Nanobody substitutions against a cysteine-rich CPCC domain protein

The site on this cysteine-rich CPCC domain-containing protein from Planococcus posed a problem of mixed chemistry. Its helices presented arginines and glutamates close together, beside a largely uncharged loop of cysteine, proline and alanine. A binder had to accommodate both signs of charge while also covering that loop.

Target sequence: MMREICPCCAYPTLEKRSYDEICILCDWEDGSYNELDPEKIDGGPNGDYSLAEARRNFEAHLTMYRKKTKDITPAVIEKKRMLMEAYESLNINNEETETIKWDKIVKLEQSLNLQG

Starting nanobody (VHH): QVQLQESGGGLVQPGGSLRLSCTASESIFRSYSMGWYRQISGKERELVARIYRFGDLTDYSDSVKGRFTITRDNTKNTVYLQMNSLKRGDTAVYYCNAYIPSRSERENIWGQGTQVTVSS

Structure prediction before any mutation:
């Protein structure tokens, strides 16, 4: 399975870069952006968020949005953490095959999507 | 096993420079945002500089902006803090830190600390 890295959260959540896909972890919509200036606000589908602010927000509370704008429930936070750990396992040389790791990842992605 | 190893501290005159290094295990380096905090005697640890997992986004405290530079070398699993134009107020123990949002805040990874002393 080939995935591309979300420019906001750094996880392989995207099928293809610059295709207006919304990242399931951080909610960033990946359009055509100049990542060389992450502080720039383009006024597109990500509103008044710069990539830099979105990255800081995700590190703080697991979404691109300001905490006042989006209240993520503890259940969603736990599912996001489980999915992030599963992605991180791709960087670890252990007993699990890459296929087993991706099967786990896909199931966790499906579970997170149902929560919306 | 030591997860973060700092080096490069020491004694320097005001106006001088030092470069701190922090080497991490491959698993930490690939996944974590890295940074430097410092603890001035009698105070709480404070952020000095952070470099996000992407390597192109950095944050600096106002007190060091323009004087300190944080960089990553992915081939050596090492983060550097170049400290220029050092002032007496920069005297502190400097700690390397690794953080990843998939873990709780209490699971931050810290180095042992390295002393920086700015004195004439």

Numbering runs sequentially along each chain, with no antibody scheme applied. Binding was never measured; all structures and outcomes here were computed.

In the starting model, the binder's CDR2 supplied most of the contacts. Its R53 and F54 lay against the target's cysteine loop, while its Y52, D56, L57 and D59 met the helical stretch from target A52 to E59. CDR1 and CDR3 also reached target E59, and between them touched the helix running from target R81 to N91. Each variant was compared with the parent, meaning the best design up to that point.

1. The short version for L57->Y: binding was predicted to be much worse. In the parent, this CDR2 leucine rested against target A52, R55 and R56, where it could cover the hydrocarbon stems of the arginines. The tyrosine variant could not be placed on the target with confidence. A longer, rigid ring may have fitted that surface poorly.

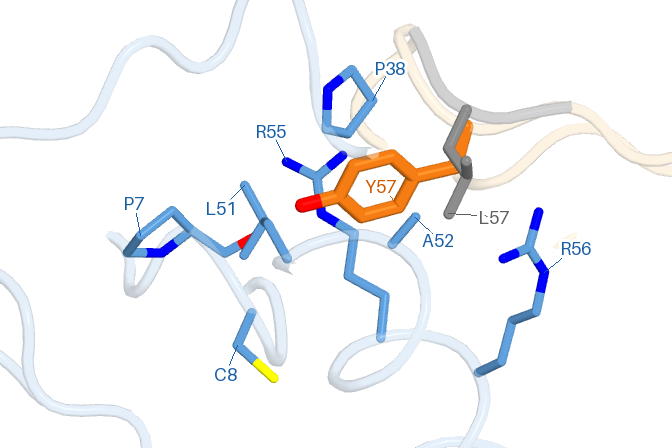
L57->Y laid onto the parent's pose near target A52, R55 and R56, with the old side chain gray, the new one orange and target residues blue. The close-ups each come from a single predicted structure, whose polar contacts are dashed; the text follows the consensus of the predictions, so the two can differ.

2. Versus the parent, F29->S was predicted to bind worse. Binder F29, in CDR1, had no stable contact with the target, yet the serine variant lacked a reliable pose. The contacts did not explain this. A phenylalanine here often anchors CDR1 to the nanobody core, so the loop may have lost support.

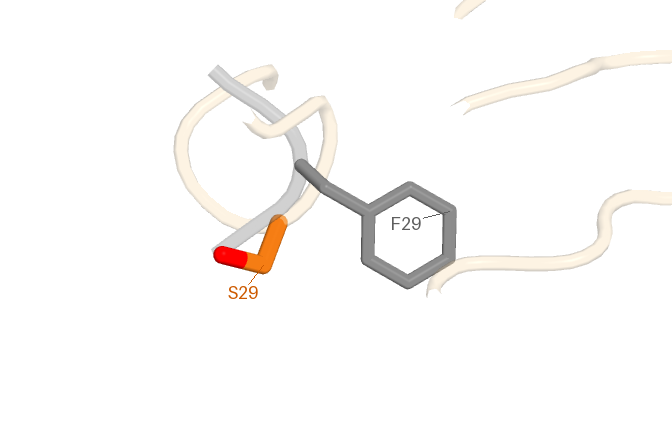
F29->S, with no target residue near enough to be drawn.

3. R30->S/L57->Y was annotated as affinity-reducing in the prediction. Binder R30 in CDR1 had leaned on target N91, and binder L57 on target A52, R55 and R56. No dependable pose remained. The drop was milder than with the tyrosine alone, but without a pose this was weak evidence for any benefit from serine.

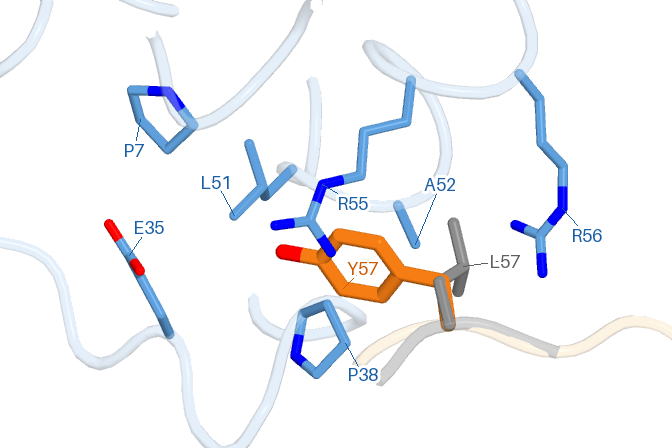
The L57->Y substitution of this pair, overlaid on the parent's pose near target A52, R55 and R56.

4. For D56->G, the short version was a large predicted loss of binding. The CDR2 aspartate had formed a salt bridge with target R55, and the glycine variant found no convincing placement. Glycine removed the negative charge and allowed more backbone flexibility, either of which could have unsettled this part of the interface.

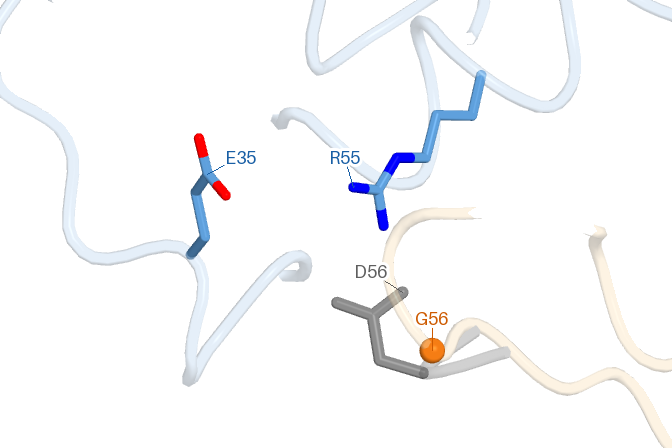
D56->G superposed on the parent's pose, with target E35 and R55.

5. Against the parent, R53->H/S102->W was expected to bind far worse. Binder R53 in CDR2 had hydrogen-bonded to the backbone of target C9 and touched A10. Binder S102 in CDR3 had contacted target M84 and hydrogen-bonded to E88. The variant's pose was uncertain. Histidine has less reach than arginine and tryptophan far more bulk than serine, but their effects could not be separated.

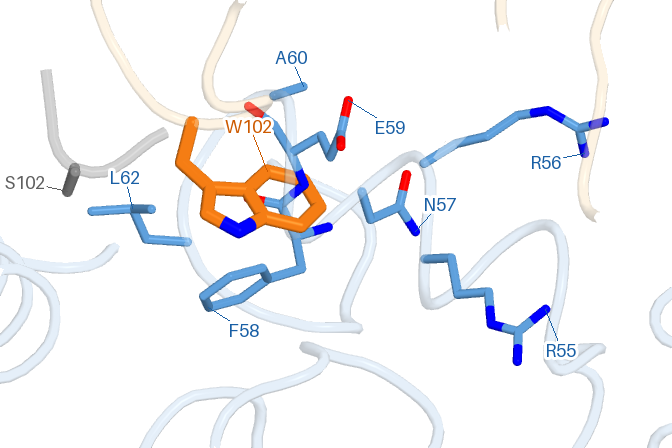
S102->W laid onto the parent's pose near target F58, E59 and L62.

6. The annotation for Y99->R was affinity-enhancing, as modelled. Both the old tyrosine and the new arginine at this CDR3 position lay against target E59, so the gain plausibly came from bringing positive charge to a carboxylate. Nearby, binder S102 left target M84 and E88, made backbone hydrogen bonds with target E59 and R81, and touched L62. That rearrangement may also have contributed. This variant became the parent.

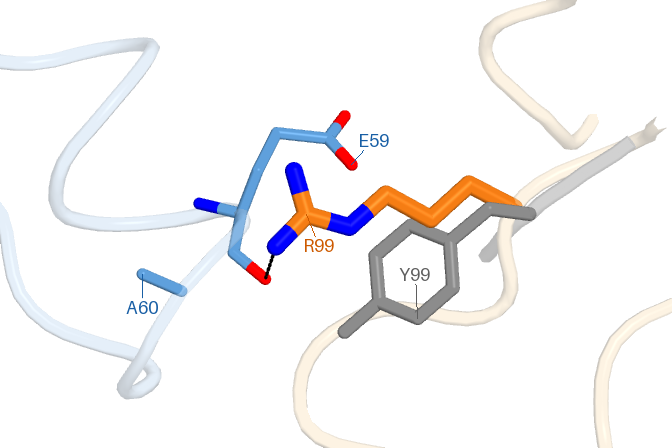
Y99->R beside target E59 and A60.

7. In short, L57->P/P101->F gave much weaker predicted binding. The parent's L57 covered target A52, R55 and R56, and its CDR3 P101 sat against target E59 and M84. The variant had no trustworthy pose. Adding a proline to one loop and removing one from another could have altered both backbones, and neither substitution could be singled out.

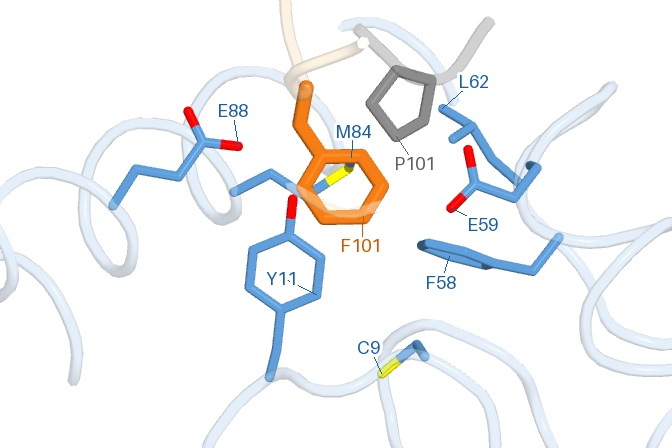
P101->F overlaid on the parent's pose near target F58, E59, L62 and M84.

8. Versus the parent that now carried R99, L57->Y was predicted to bind far worse. The leucine's contacts with target A52, R55 and R56 again gave way to an unresolved pose. The same result on two backgrounds strengthened the inference that this surface suited a compact aliphatic side chain better than tyrosine.

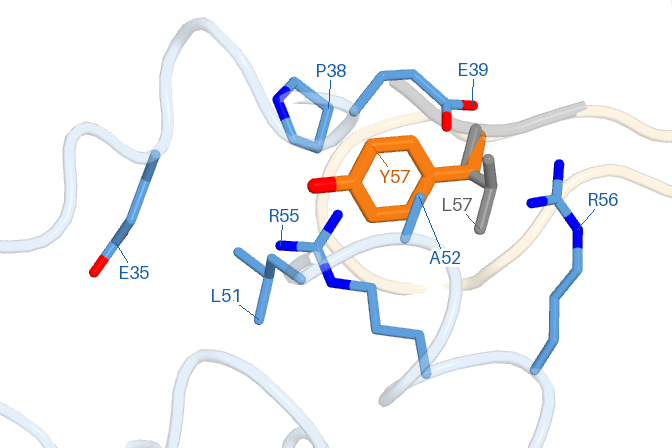
L57->Y superposed on the parent's pose, with target P38, A52, R55 and R56.

9. S31->I/D56->G was annotated as strongly affinity-reducing by prediction. Binder S31 in CDR1 had touched target E88 and hydrogen-bonded to N91, while binder D56 paired with target R55. Neither new side chain could make those polar interactions, and no clear pose emerged. Since D56->G alone had already produced a large drop, little could be concluded about isoleucine.

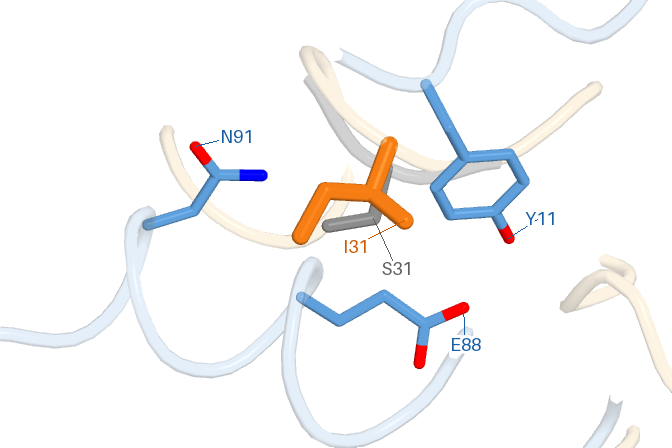
S31->I laid onto the parent's pose near target Y11, E88 and N91.

10. The short version for S33->N: much poorer binding was expected. The CDR1 serine had hydrogen-bonded to target E59, and the asparagine variant was not reliably placed. Asparagine can also donate a hydrogen bond, so its greater size or different geometry seemed the likelier difficulty.

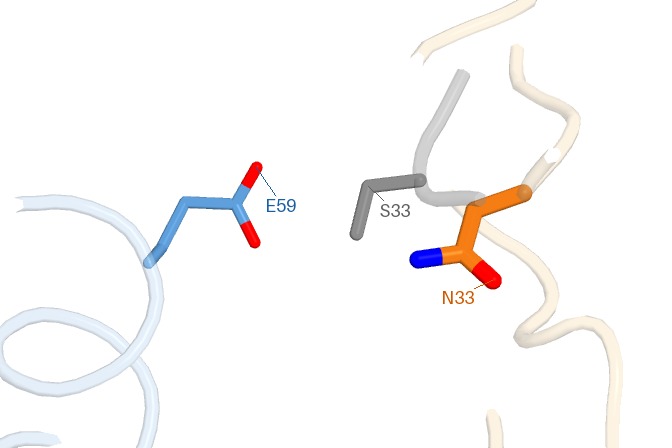
S33->N with target E59.

11. Compared with the parent, S33->G was predicted to bind about equally well. Glycine gave up the hydrogen bond and only grazed target E59. Elsewhere, binder R30 gained a salt bridge with target E88, the backbone of binder R53 hydrogen-bonded to target E59, and binder R99 touched target A60. Binder S31 lost its bond to target N91, and binder Y32 left target E88. Together with the asparagine result, this suggested that small size mattered more than the hydroxyl. The parent kept its serine.

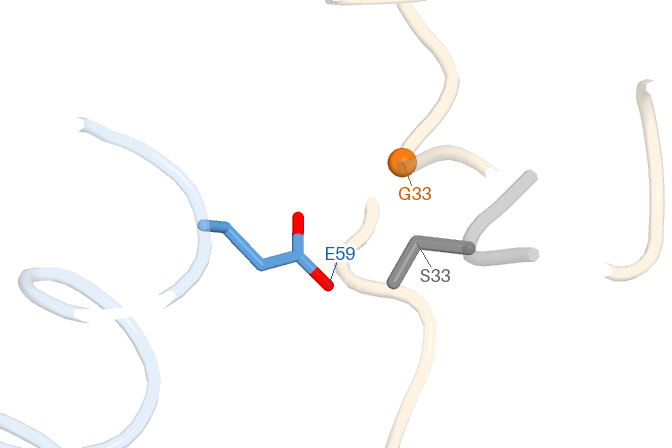
S33->G with target E59.

12. For S33->R/Y52->A, the annotation was a steep fall in computed affinity. The pair replaced the serine bonded to target E59 and removed the CDR2 ring that had rested on target R56. No credible pose was obtained. Arginine offered a complementary charge but may have been too large at binder position 33, although the lost tyrosine could equally have been responsible.

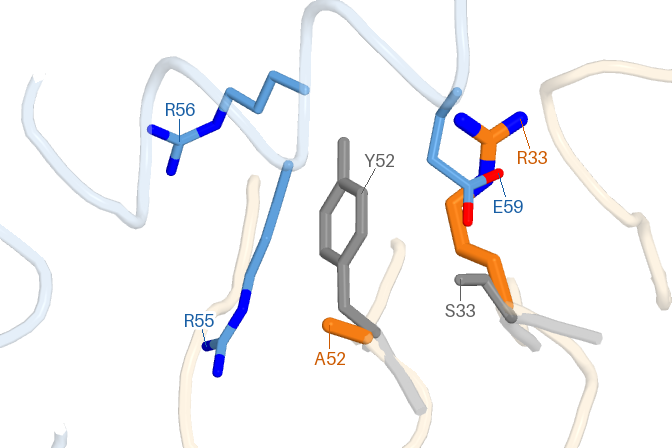
S33->R/Y52->A overlaid on the parent's pose near target R55, R56 and E59.

13. Briefly, Y32->L/R103->N was predicted to weaken binding greatly. Binder Y32 in CDR1 had lain against target E88 and hydrogen-bonded to it. Binder R103 in CDR3 had formed a salt bridge with target E85 while pressing against the like-charged R81. The variant's placement was uncertain. Any relief from that repulsion apparently did not offset the other changes, including the loss of the hydroxyl and the positive charge.

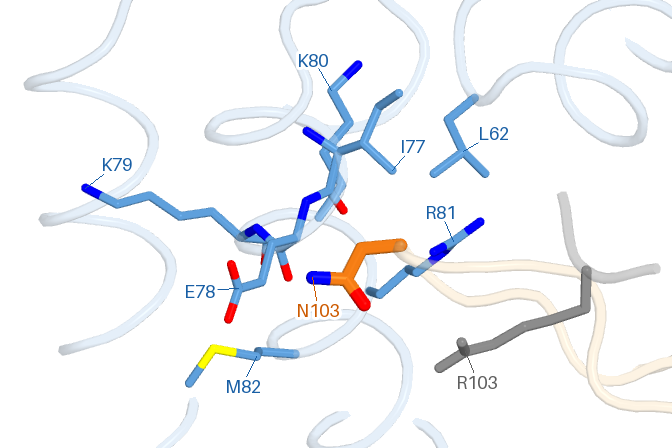
R103->N superposed on the parent's pose near target L62, E78 and R81.

14. Versus the parent, D56->Y/S102->K was modelled as binding far worse. Tyrosine removed the charge that had paired with target R55. Lysine replaced a small residue that had been tucked among target E59, L62 and R81, held largely by backbone hydrogen bonds. No firm pose resulted. The loss was consistent with a need for the aspartate, though crowding by lysine was also possible.

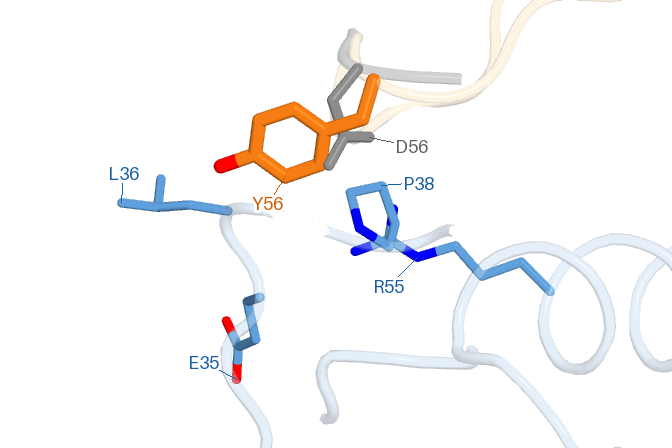
D56->Y laid onto the parent's pose near target E35, P38 and R55.

15. D59->G earned a strongly affinity-reducing annotation in the prediction. This CDR2 aspartate had formed a salt bridge with target R56, and without it the binder could not be positioned reliably. The result mirrored D56->G and suggested that each of the neighbouring target arginines favored an acidic partner, although glycine might also have loosened the binder's backbone.

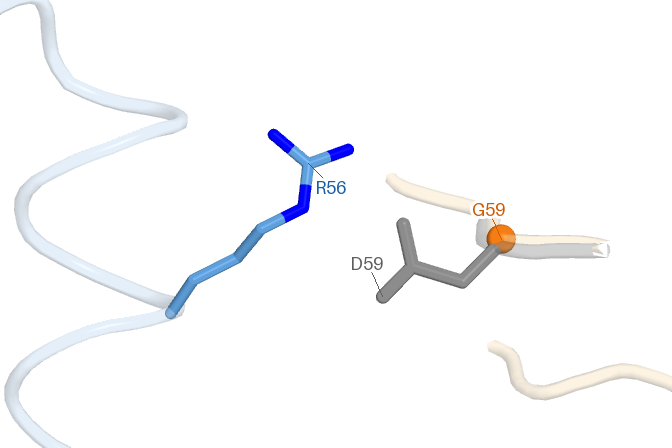
D59->G overlaid on the parent's pose, with target R56.

16. The short version for R53->L: predicted binding fell sharply. The parent's arginine hydrogen-bonded to the backbone of target C9 and lay along A10 and Y11. The leucine variant had no well-defined pose. Leucine differed in shape, charge and hydrogen bonding, and this result did not show which difference mattered.

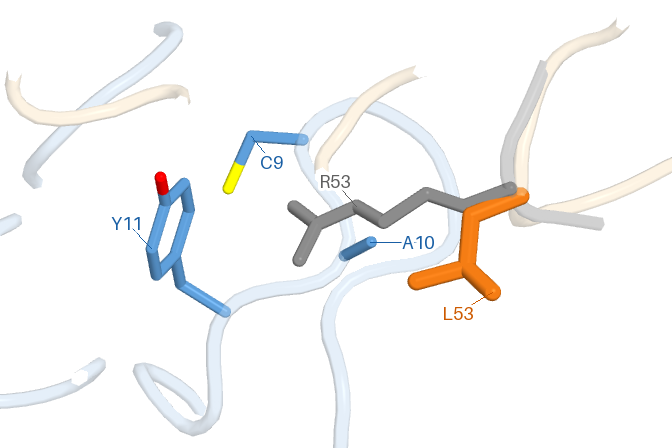
R53->L superposed on the parent's pose beside target C9, A10 and Y11.

17. Against the parent, R53->I/S104->P was predicted to bind better. Isoleucine kept only the contact with target A10, while the CDR3 proline met target R81, where serine had made no lasting contact. Binder Y32 left target E88 to hydrogen-bond with the backbone of target C8 and lie against C9 and R55. Binder S31 lost its bond to target N91. The arginine's bond to the loop was therefore dispensable in this setting, perhaps because Y32 supplied another. The contrast with leucine could have reflected isoleucine's branching, a stiffer CDR3 or both, as neither substitution was tested alone. Both were carried into the new parent.

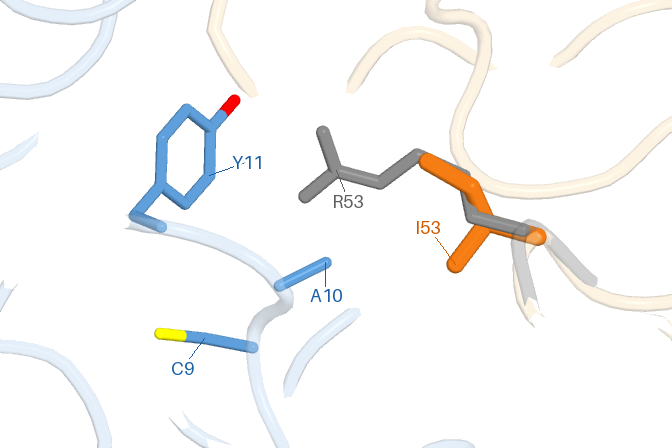
R53->I beside target C9, A10 and Y11.

18. The annotation for Y32->L/Y52->H was a large reduction in predicted affinity. Binder Y32 had bonded to the backbone of target C8 and touched C9, R55, F58 and E59, whereas leucine held no consistent contact. Histidine at binder position 52 lay on target R55, where tyrosine had lain on R56. Binder R30 also lost target N91, and binder R99 lost its packing and salt bridge with target E59. Vacating the Y32 site was a plausible cause, but histidine may have shared the cost.

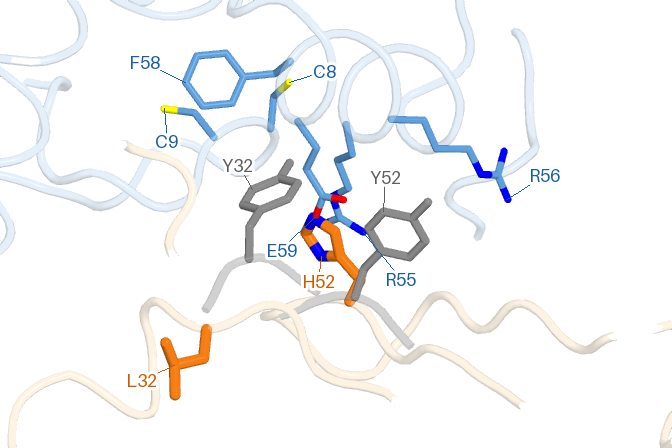
Y32->L/Y52->H with target C8, C9, R55, R56, F58 and E59.

The best design overall was variant 17, which carried R53->I/Y99->R/S104->P. It was predicted to bind far better than the starting nanobody, although its modelled interface was only moderately confident.

Final sequence: QVQLQESGGGLVQPGGSLRLSCTASESIFRSYSMGWYRQISGKERELVARIYIFGDLTDYSDSVKGRFTITRDNTKNTVYLQMNSLKRGDTAVYYCNARIPSRPERENIWGQGTQVTVSS

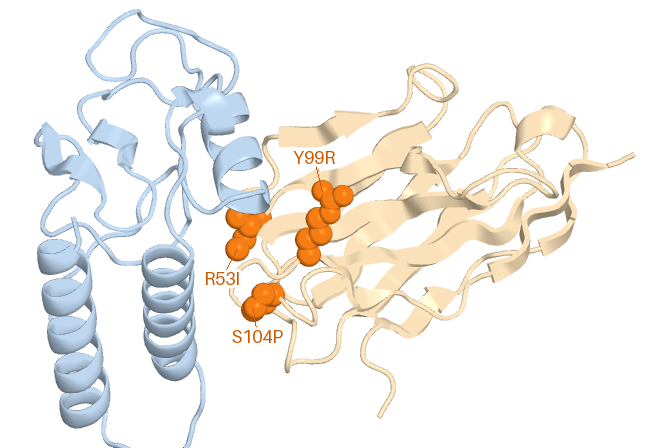
The final complex, with the target pale blue, the binder pale orange and side chains that differ from the start shown as orange spheres.

On this target, the predictions favored matched charges along the central helix. Binder D56 and D59 paired with target R55 and R56, with the aliphatic binder L57 and aromatic Y52 packed alongside. Target E59 favored arginine over tyrosine at binder position 99, and a small residue, serine or glycine, at binder position 33.

At the cysteine loop, the favored model used uncharged side chains: binder F54 against target I5, P7 and A10, binder I53 on A10, and binder Y32 bridging loop and helix. On the other helix, binder P101 and P104 met target R81, and binder S102 contacted M84 and E88. Support for I53 and P104 applied only to the pair, and F54 was never varied.

The predictions argued against glycine in place of either aspartate, tyrosine at binder position 57, asparagine at 33, leucine alone at 53 and serine in place of F29. Variants that replaced binder Y32 or Y52, or enlarged binder S102, were also disfavored, though always in combination with another substitution.